Researcher: The target is an ArsR family transcriptional regulator from an unclassified Acidovorax.

Target sequence: MTRAPALRKLLAVEPLYRDEIFEVMGGQRIHVLQAIDELKRSGDLDTPGGPKHFRCRYRLTPKGRARAFGSPA

Starting minibinder: MSEDERNIRAIELGLRIAKSYWGRGINPRDAVQDVLEKLGDRYSRMERLLIAEILGAESLEDARELARDALRTARRRMRRKRRARRQ

Modeller: Every structure and outcome here is computed, and none comes from a measurement.

Researcher: Before I order a binder with R to N at position 29 and G to R at position 56, does the pair hurt binding?

Modeller: Yes, predicted binding suffers badly. Binder R29, in helix 2, makes a backbone hydrogen bond to target K9, while G56, in helix 3, grazes target P5, A6 and K9. The mutant has no reliable placement on the target. Arginine may not fit where glycine sits, but either substitution could be responsible. The starting design remains the incumbent.

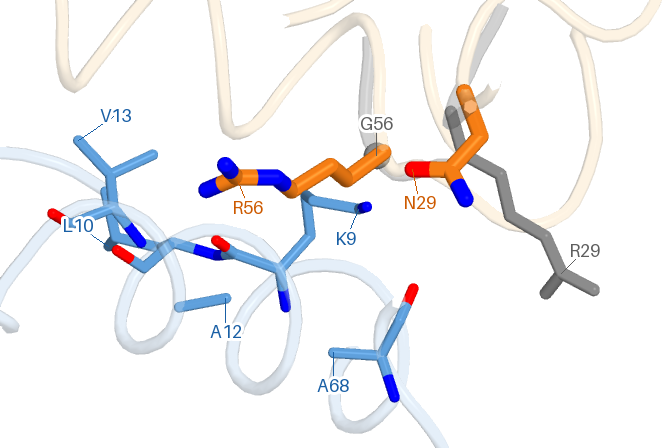
G to R at position 56 and R to N at position 29, overlaid on the earlier pose, with old side chains gray, new ones orange and target K9, L10, A12, V13 and A68 blue. In every panel, a dashed line is a polar contact in that particular model; only those that persist from model to model count as bonds in the text.

Researcher: What's the verdict on E to K at position 65 with R to P at position 77?

Modeller: Very unfavourable, with much weaker predicted binding. In binder helix 4, E65 touches target M1 and forms a salt bridge with target R3, and R77 rests against target E23. No convincing complex emerges. Lysine could repel R3 and proline could disrupt the helix, though their effects aren't separated.

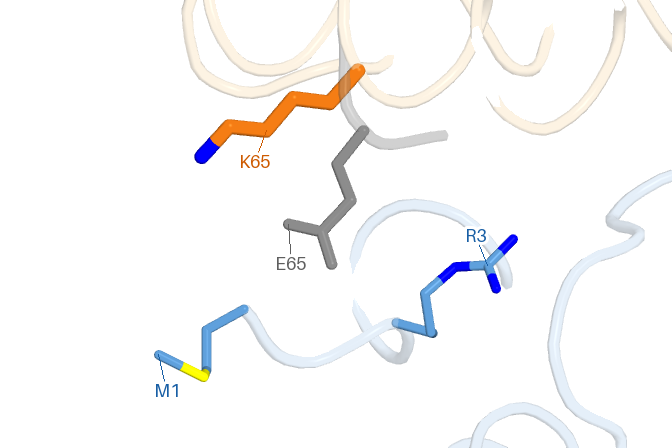
E to K at position 65, with target M1 and R3.

Researcher: If the mutant with only G to A at position 56 were made, would it lose grip?

Modeller: Yes, its modelled grip would loosen sharply. Adding just a methyl group beside target P5, A6 and K9 leaves the binding arrangement uncertain. That suggests this spot needs glycine's small size or its backbone freedom.

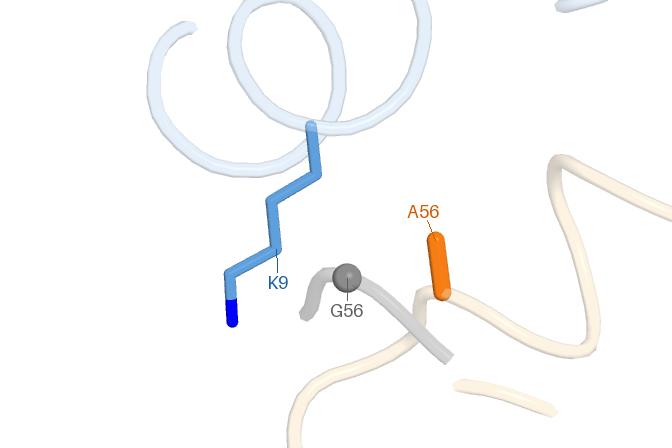
G to A at position 56, with target K9.

Researcher: Before I order A to E at position 52 with D to Y at position 62, do they hurt binding?

Modeller: Yes, binding is predicted to suffer greatly. Binder A52 lightly brushes target K9 and V13, and binder D62 lies against target M1. The mutant can't be placed with confidence. A charged group crowded beside V13 is one possible cause, and a bulky ring beside M1 is another.

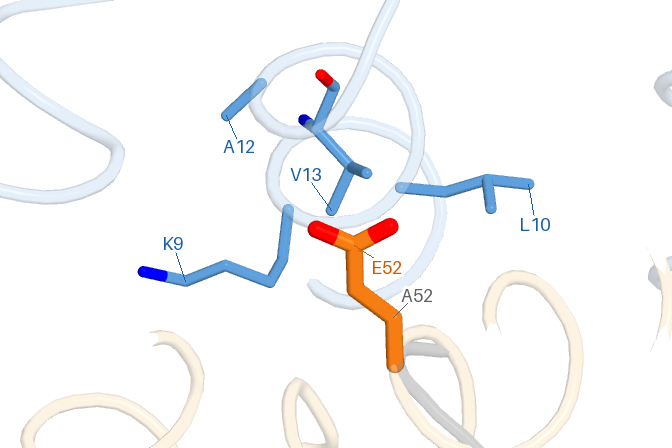
A to E at position 52, overlaid on the earlier pose, with target K9, L10, A12 and V13.

Researcher: What's the verdict on L to M at position 66?

Modeller: Strongly unfavourable for predicted binding. Binder L66, in helix 4, nestles against target M1 and A6, and with methionine no dependable complex appears. Both side chains are hydrophobic, so leucine's branched shape probably matters.

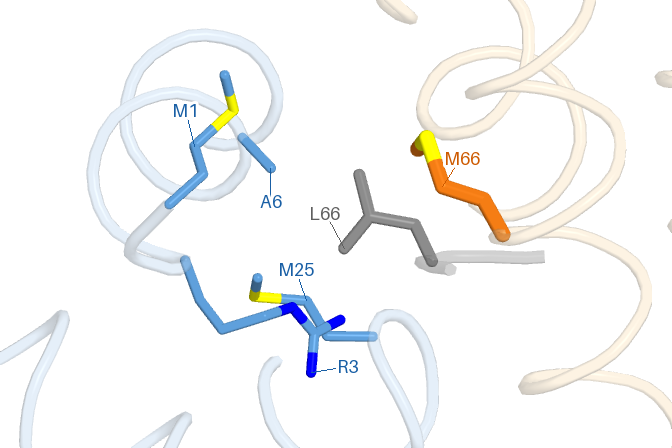
L to M at position 66, with target M1, R3, A6 and M25.

Researcher: Would a mutant with L to M at position 36 and L to A at position 66 lose grip?

Modeller: Yes, its expected grip would be far looser. Binder L36, in helix 2, covers target V13, and L66 covers target M1 and A6. The mutant finds no clear seat. Alanine may leave a gap at 66, but the substitution at 36 could contribute too.

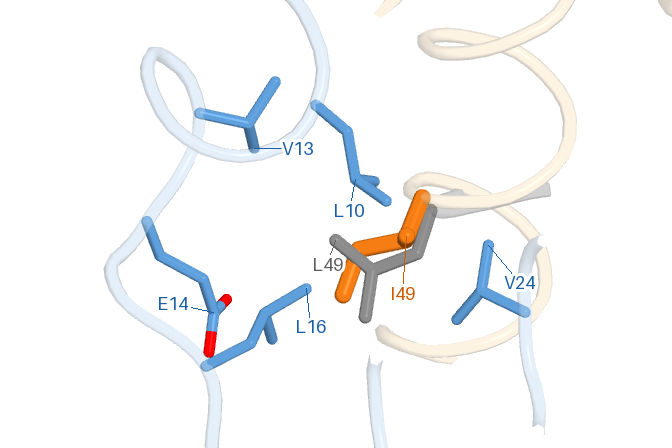
L to A at position 66, with target M1, R3, A6 and M25.

Researcher: Before I put R to K at position 29 and L to I at position 49 on the order sheet, do they hurt binding?

Modeller: Yes, modelled binding suffers severely. Binder R29 has its backbone hydrogen bond to target K9, and L49, in helix 3, fills a hydrophobic patch of target L10, V13 and V24. Although charge and size are largely preserved, the mutant has no trustworthy bound structure. Isoleucine branches closer to the backbone and may fit the patch poorly, but this pair doesn't isolate it.

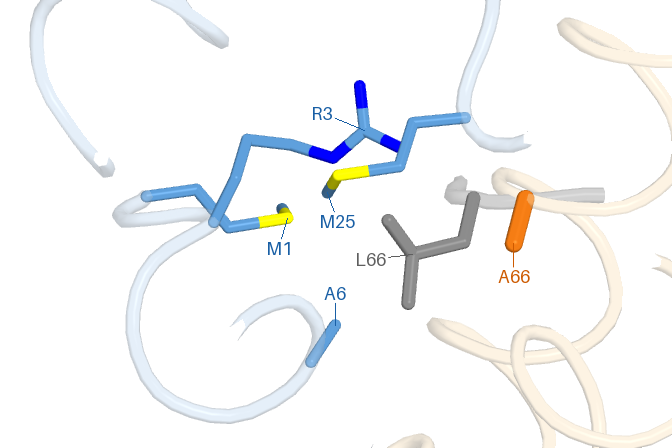
L to I at position 49, overlaid on the earlier pose, with target L10, V13, E14, L16 and V24.

Researcher: What's the verdict on V to A at position 32 with D to L at position 62?

Modeller: Unfavourable, with far weaker computed binding. Binder V32 just reaches target K9, and D62 meets target M1. The mutant's placement is unresolved, and these modest contacts don't explain so large a loss.

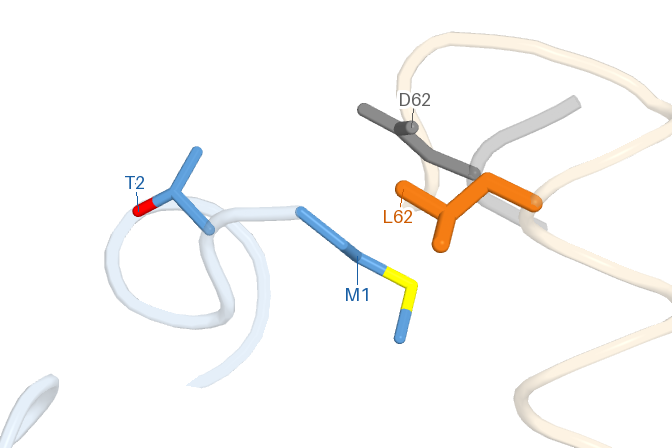
D to L at position 62, with target M1 and T2.

Researcher: If the mutant with E to Q at position 53 were made, would it lose grip?

Modeller: No, its predicted grip would tighten. Binder E53, in helix 3, sits against target V24 and M25. Glutamine keeps both, reaches target L10 and hydrogen bonds to the backbone of V24. A neutral amide is probably easier to bury among these hydrophobic residues, and it can donate a hydrogen bond where a carboxylate cannot. This mutant becomes the incumbent.

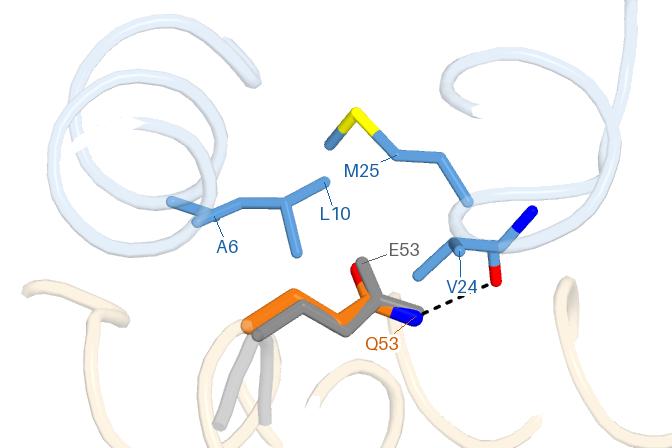
E to Q at position 53, with target A6, L10, V24 and M25.

Researcher: Before I order R to A at position 45 with L to F at position 66, do they hurt binding?

Modeller: Yes, predicted binding falls steeply. Binder R45, in helix 3, forms salt bridges with target E14 and E20, which alanine cannot make. Phenylalanine adds bulk beside target M1 and A6. Either might explain why no credible complex forms.

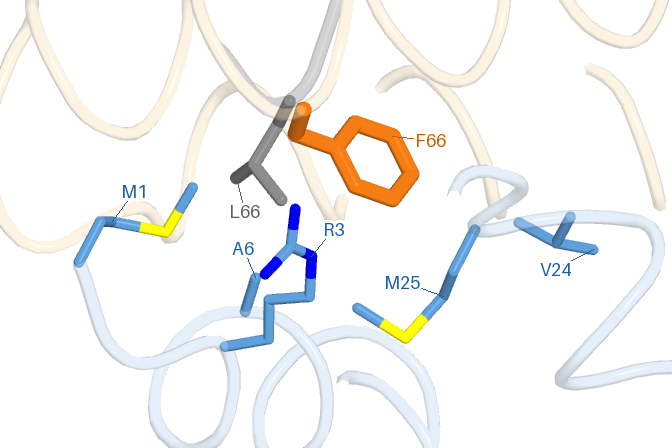
L to F at position 66, overlaid on the earlier pose, with target M1, R3, A6, V24 and M25.

Researcher: What's the verdict on D to H at position 69 with R to K at position 77?

Modeller: Very unfavourable, with much weaker modelled binding. Binder K77 keeps the incumbent's salt bridge to target E23. Binder H69 still touches target G27 but lacks aspartate's salt bridge to target R3. Elsewhere, binder L66 gains contact with R3, and Q53 loses target L10. The missing bridge is a plausible cause, though it isn't tested alone.

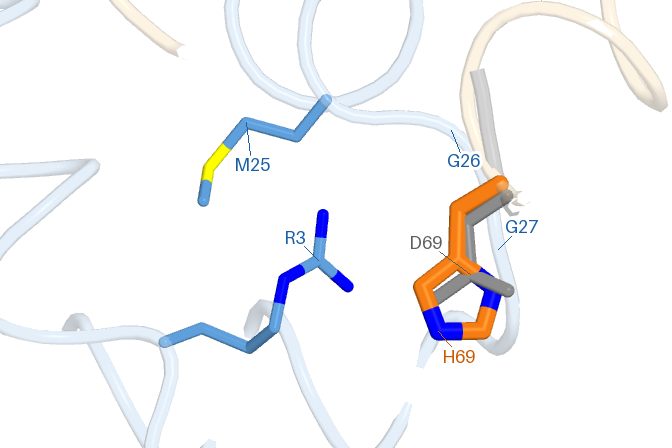
D to H at position 69, with target R3, M25, G26 and G27.

Researcher: Would L to F at position 66 by itself loosen the grip?

Modeller: Yes, the computed grip would loosen a great deal. Binder F66 retains target M1 and A6 and adds R3, but binder Q53 loses target L10, and binder E3 comes near the similarly charged target E23. The ring may shift the binder out of its best fit. Since methionine also fares poorly, the site appears selective for leucine's shape.

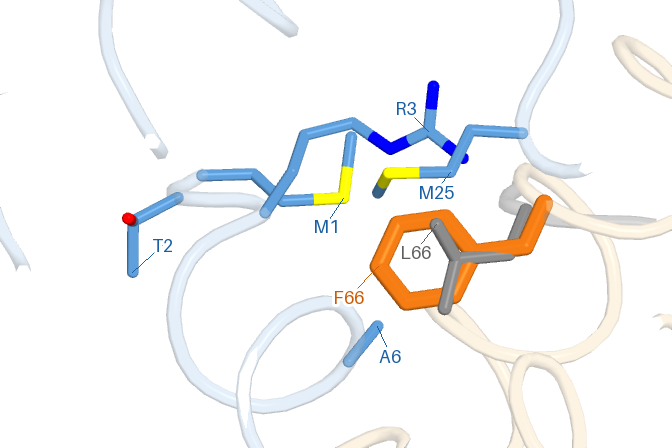
L to F at position 66, with target M1, T2, R3, A6 and M25.

Researcher: Before I order L to V at position 49, does it hurt binding?

Modeller: Yes, binding is expected to suffer heavily. In the incumbent, L49 contacts target L10, V13, L16 and V24. With valine, the binder has no well-defined position on the target. A shorter side chain probably can't fill that patch, and it shares the branching near the backbone of the isoleucine tried earlier.

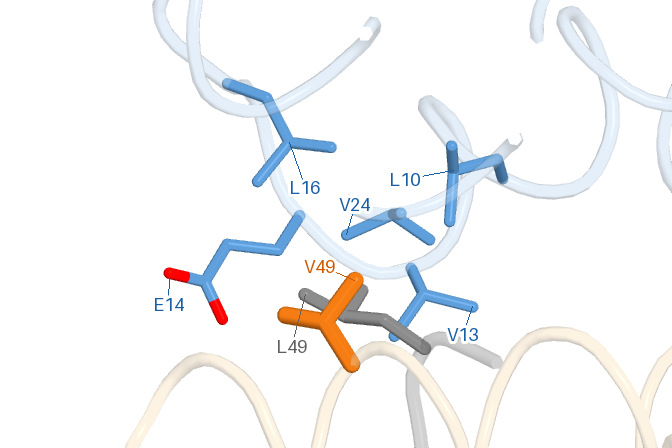
L to V at position 49, with target L10, V13, E14, L16 and V24.

Researcher: What's the verdict on R to M at position 29?

Modeller: Neutral. Predicted binding is about the same. Binder M29 still lies against target K9 but loses the backbone hydrogen bond, suggesting that neither this bond nor arginine's charge is essential. The incumbent stays, with R29.

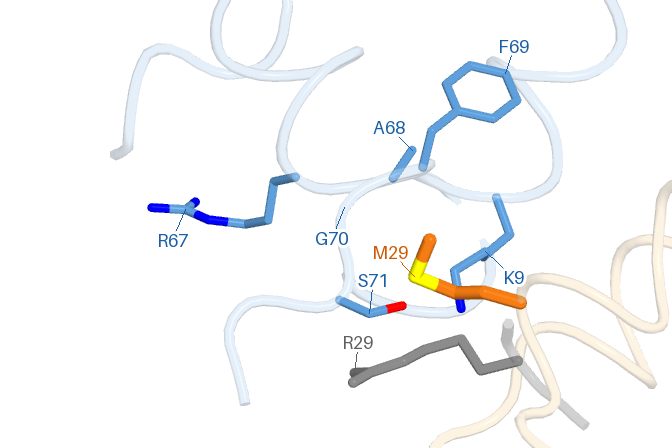
R to M at position 29, with target K9, R67, A68, F69, G70 and S71.

Researcher: If the mutant with Q to E at position 33 were made, would it lose grip?

Modeller: No, its modelled grip would tighten. Binder E33, in helix 2, keeps glutamine's contact with target F69 and adds a salt bridge to target K9. The gain likely comes from supplying a complementary charge with almost no change in shape. The new incumbent carries E33 and Q53.

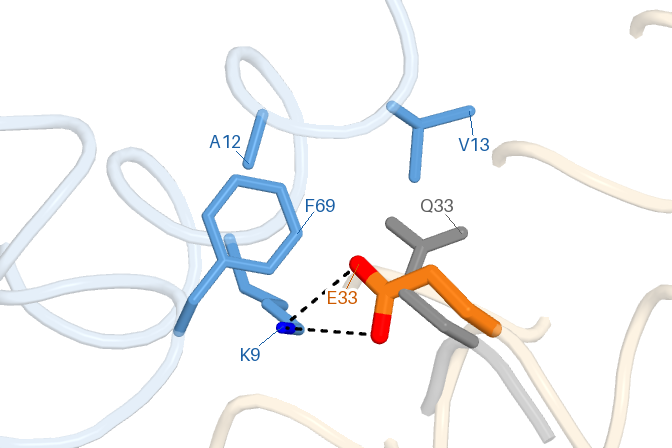
Q to E at position 33, with target K9, A12, V13 and F69.

Researcher: Before I order G to S at position 56 with E to A at position 58, do they hurt binding?

Modeller: Yes, predicted binding is far weaker. Binder S56 presses against target K9, while A58, in a loop, gives up glutamate's contact with target P5. Binder R77 gains a salt bridge to target E23, but Q53 loses target L10. Crowding at 56 would fit the earlier alanine and arginine results, although the lost loop contact may also matter.

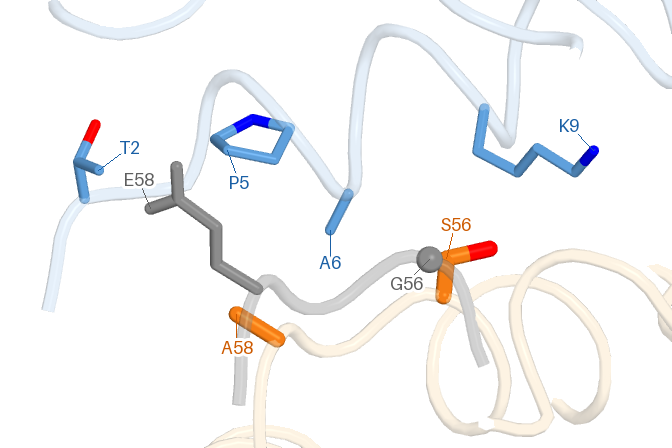
G to S at position 56 and E to A at position 58, with target T2, P5, A6 and K9.

Researcher: What's the verdict on R to S at position 29 with Q to V at position 53?

Modeller: Favourable: predicted binding improves. Binder S29 keeps the backbone hydrogen bond to target K9, without arginine's packing there. Binder V53 gives up the hydrogen bond to target V24, but touches target A6 as well as L10, V24 and M25. A nonpolar side chain plausibly suits that hydrophobic patch, though neither substitution can take the credit alone. Both enter the incumbent.

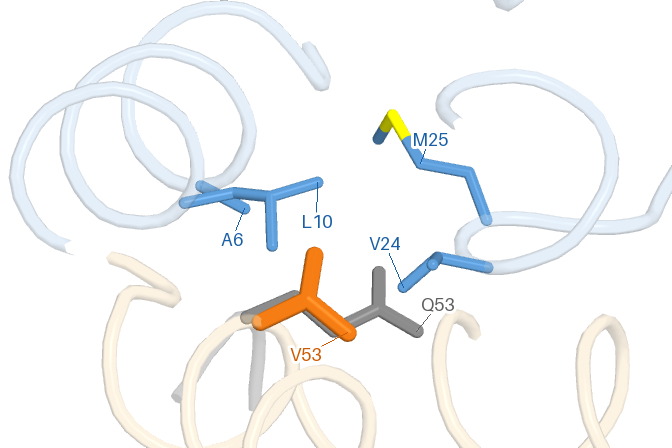
Q to V at position 53, with target A6, L10, V24 and M25.

Researcher: Which design is best overall?

Modeller: The one that differs from the start by R to S at position 29, Q to E at position 33 and E to V at position 53. It is predicted to bind far better than the starting design, and its interface is modelled with confidence.

Final sequence: MSEDERNIRAIELGLRIAKSYWGRGINPSDAVEDVLEKLGDRYSRMERLLIAVILGAESLEDARELARDALRTARRRMRRKRRARRQ

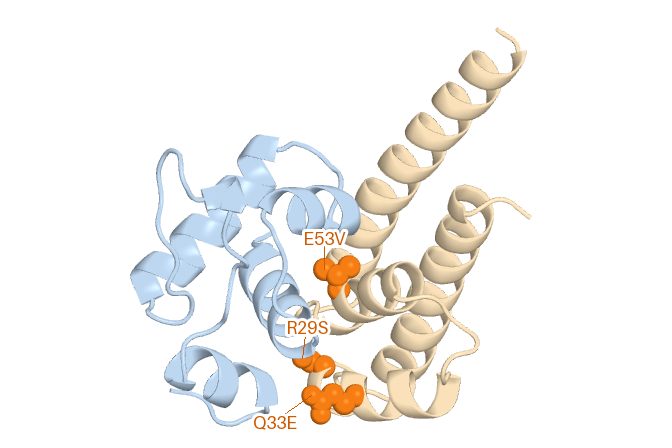
The whole final complex, with the target pale blue, the binder pale orange and side chains that differ from the start as orange spheres.

Researcher: What does this target want from a binder?

Modeller: The predictions favour a closely fitted hydrophobic centre. Binder L49 and V53 meet target L10 and V24, supported by binder L36, M46 and L50, while binder L66 covers target M1. Leucine is preferred at 49 and 66, and an uncharged side chain at 53.

Around that centre, they favour complementary charges: binder R45 for target E14 and E20, and binder E65 and D69 for target R3, although those three are only changed alongside other positions. Glutamate is favoured at binder position 33, beside target F69, but its salt bridge to target K9 is absent from the final model. Binder position 29 is more tolerant, accepting methionine, or serine together with V53.

The predictions argue against enlarging binder G56, shortening L49, reshaping L66 or returning a negative charge to position 53. At the glycine and those two leucines, even a conservative substitution brings a large loss in predicted binding.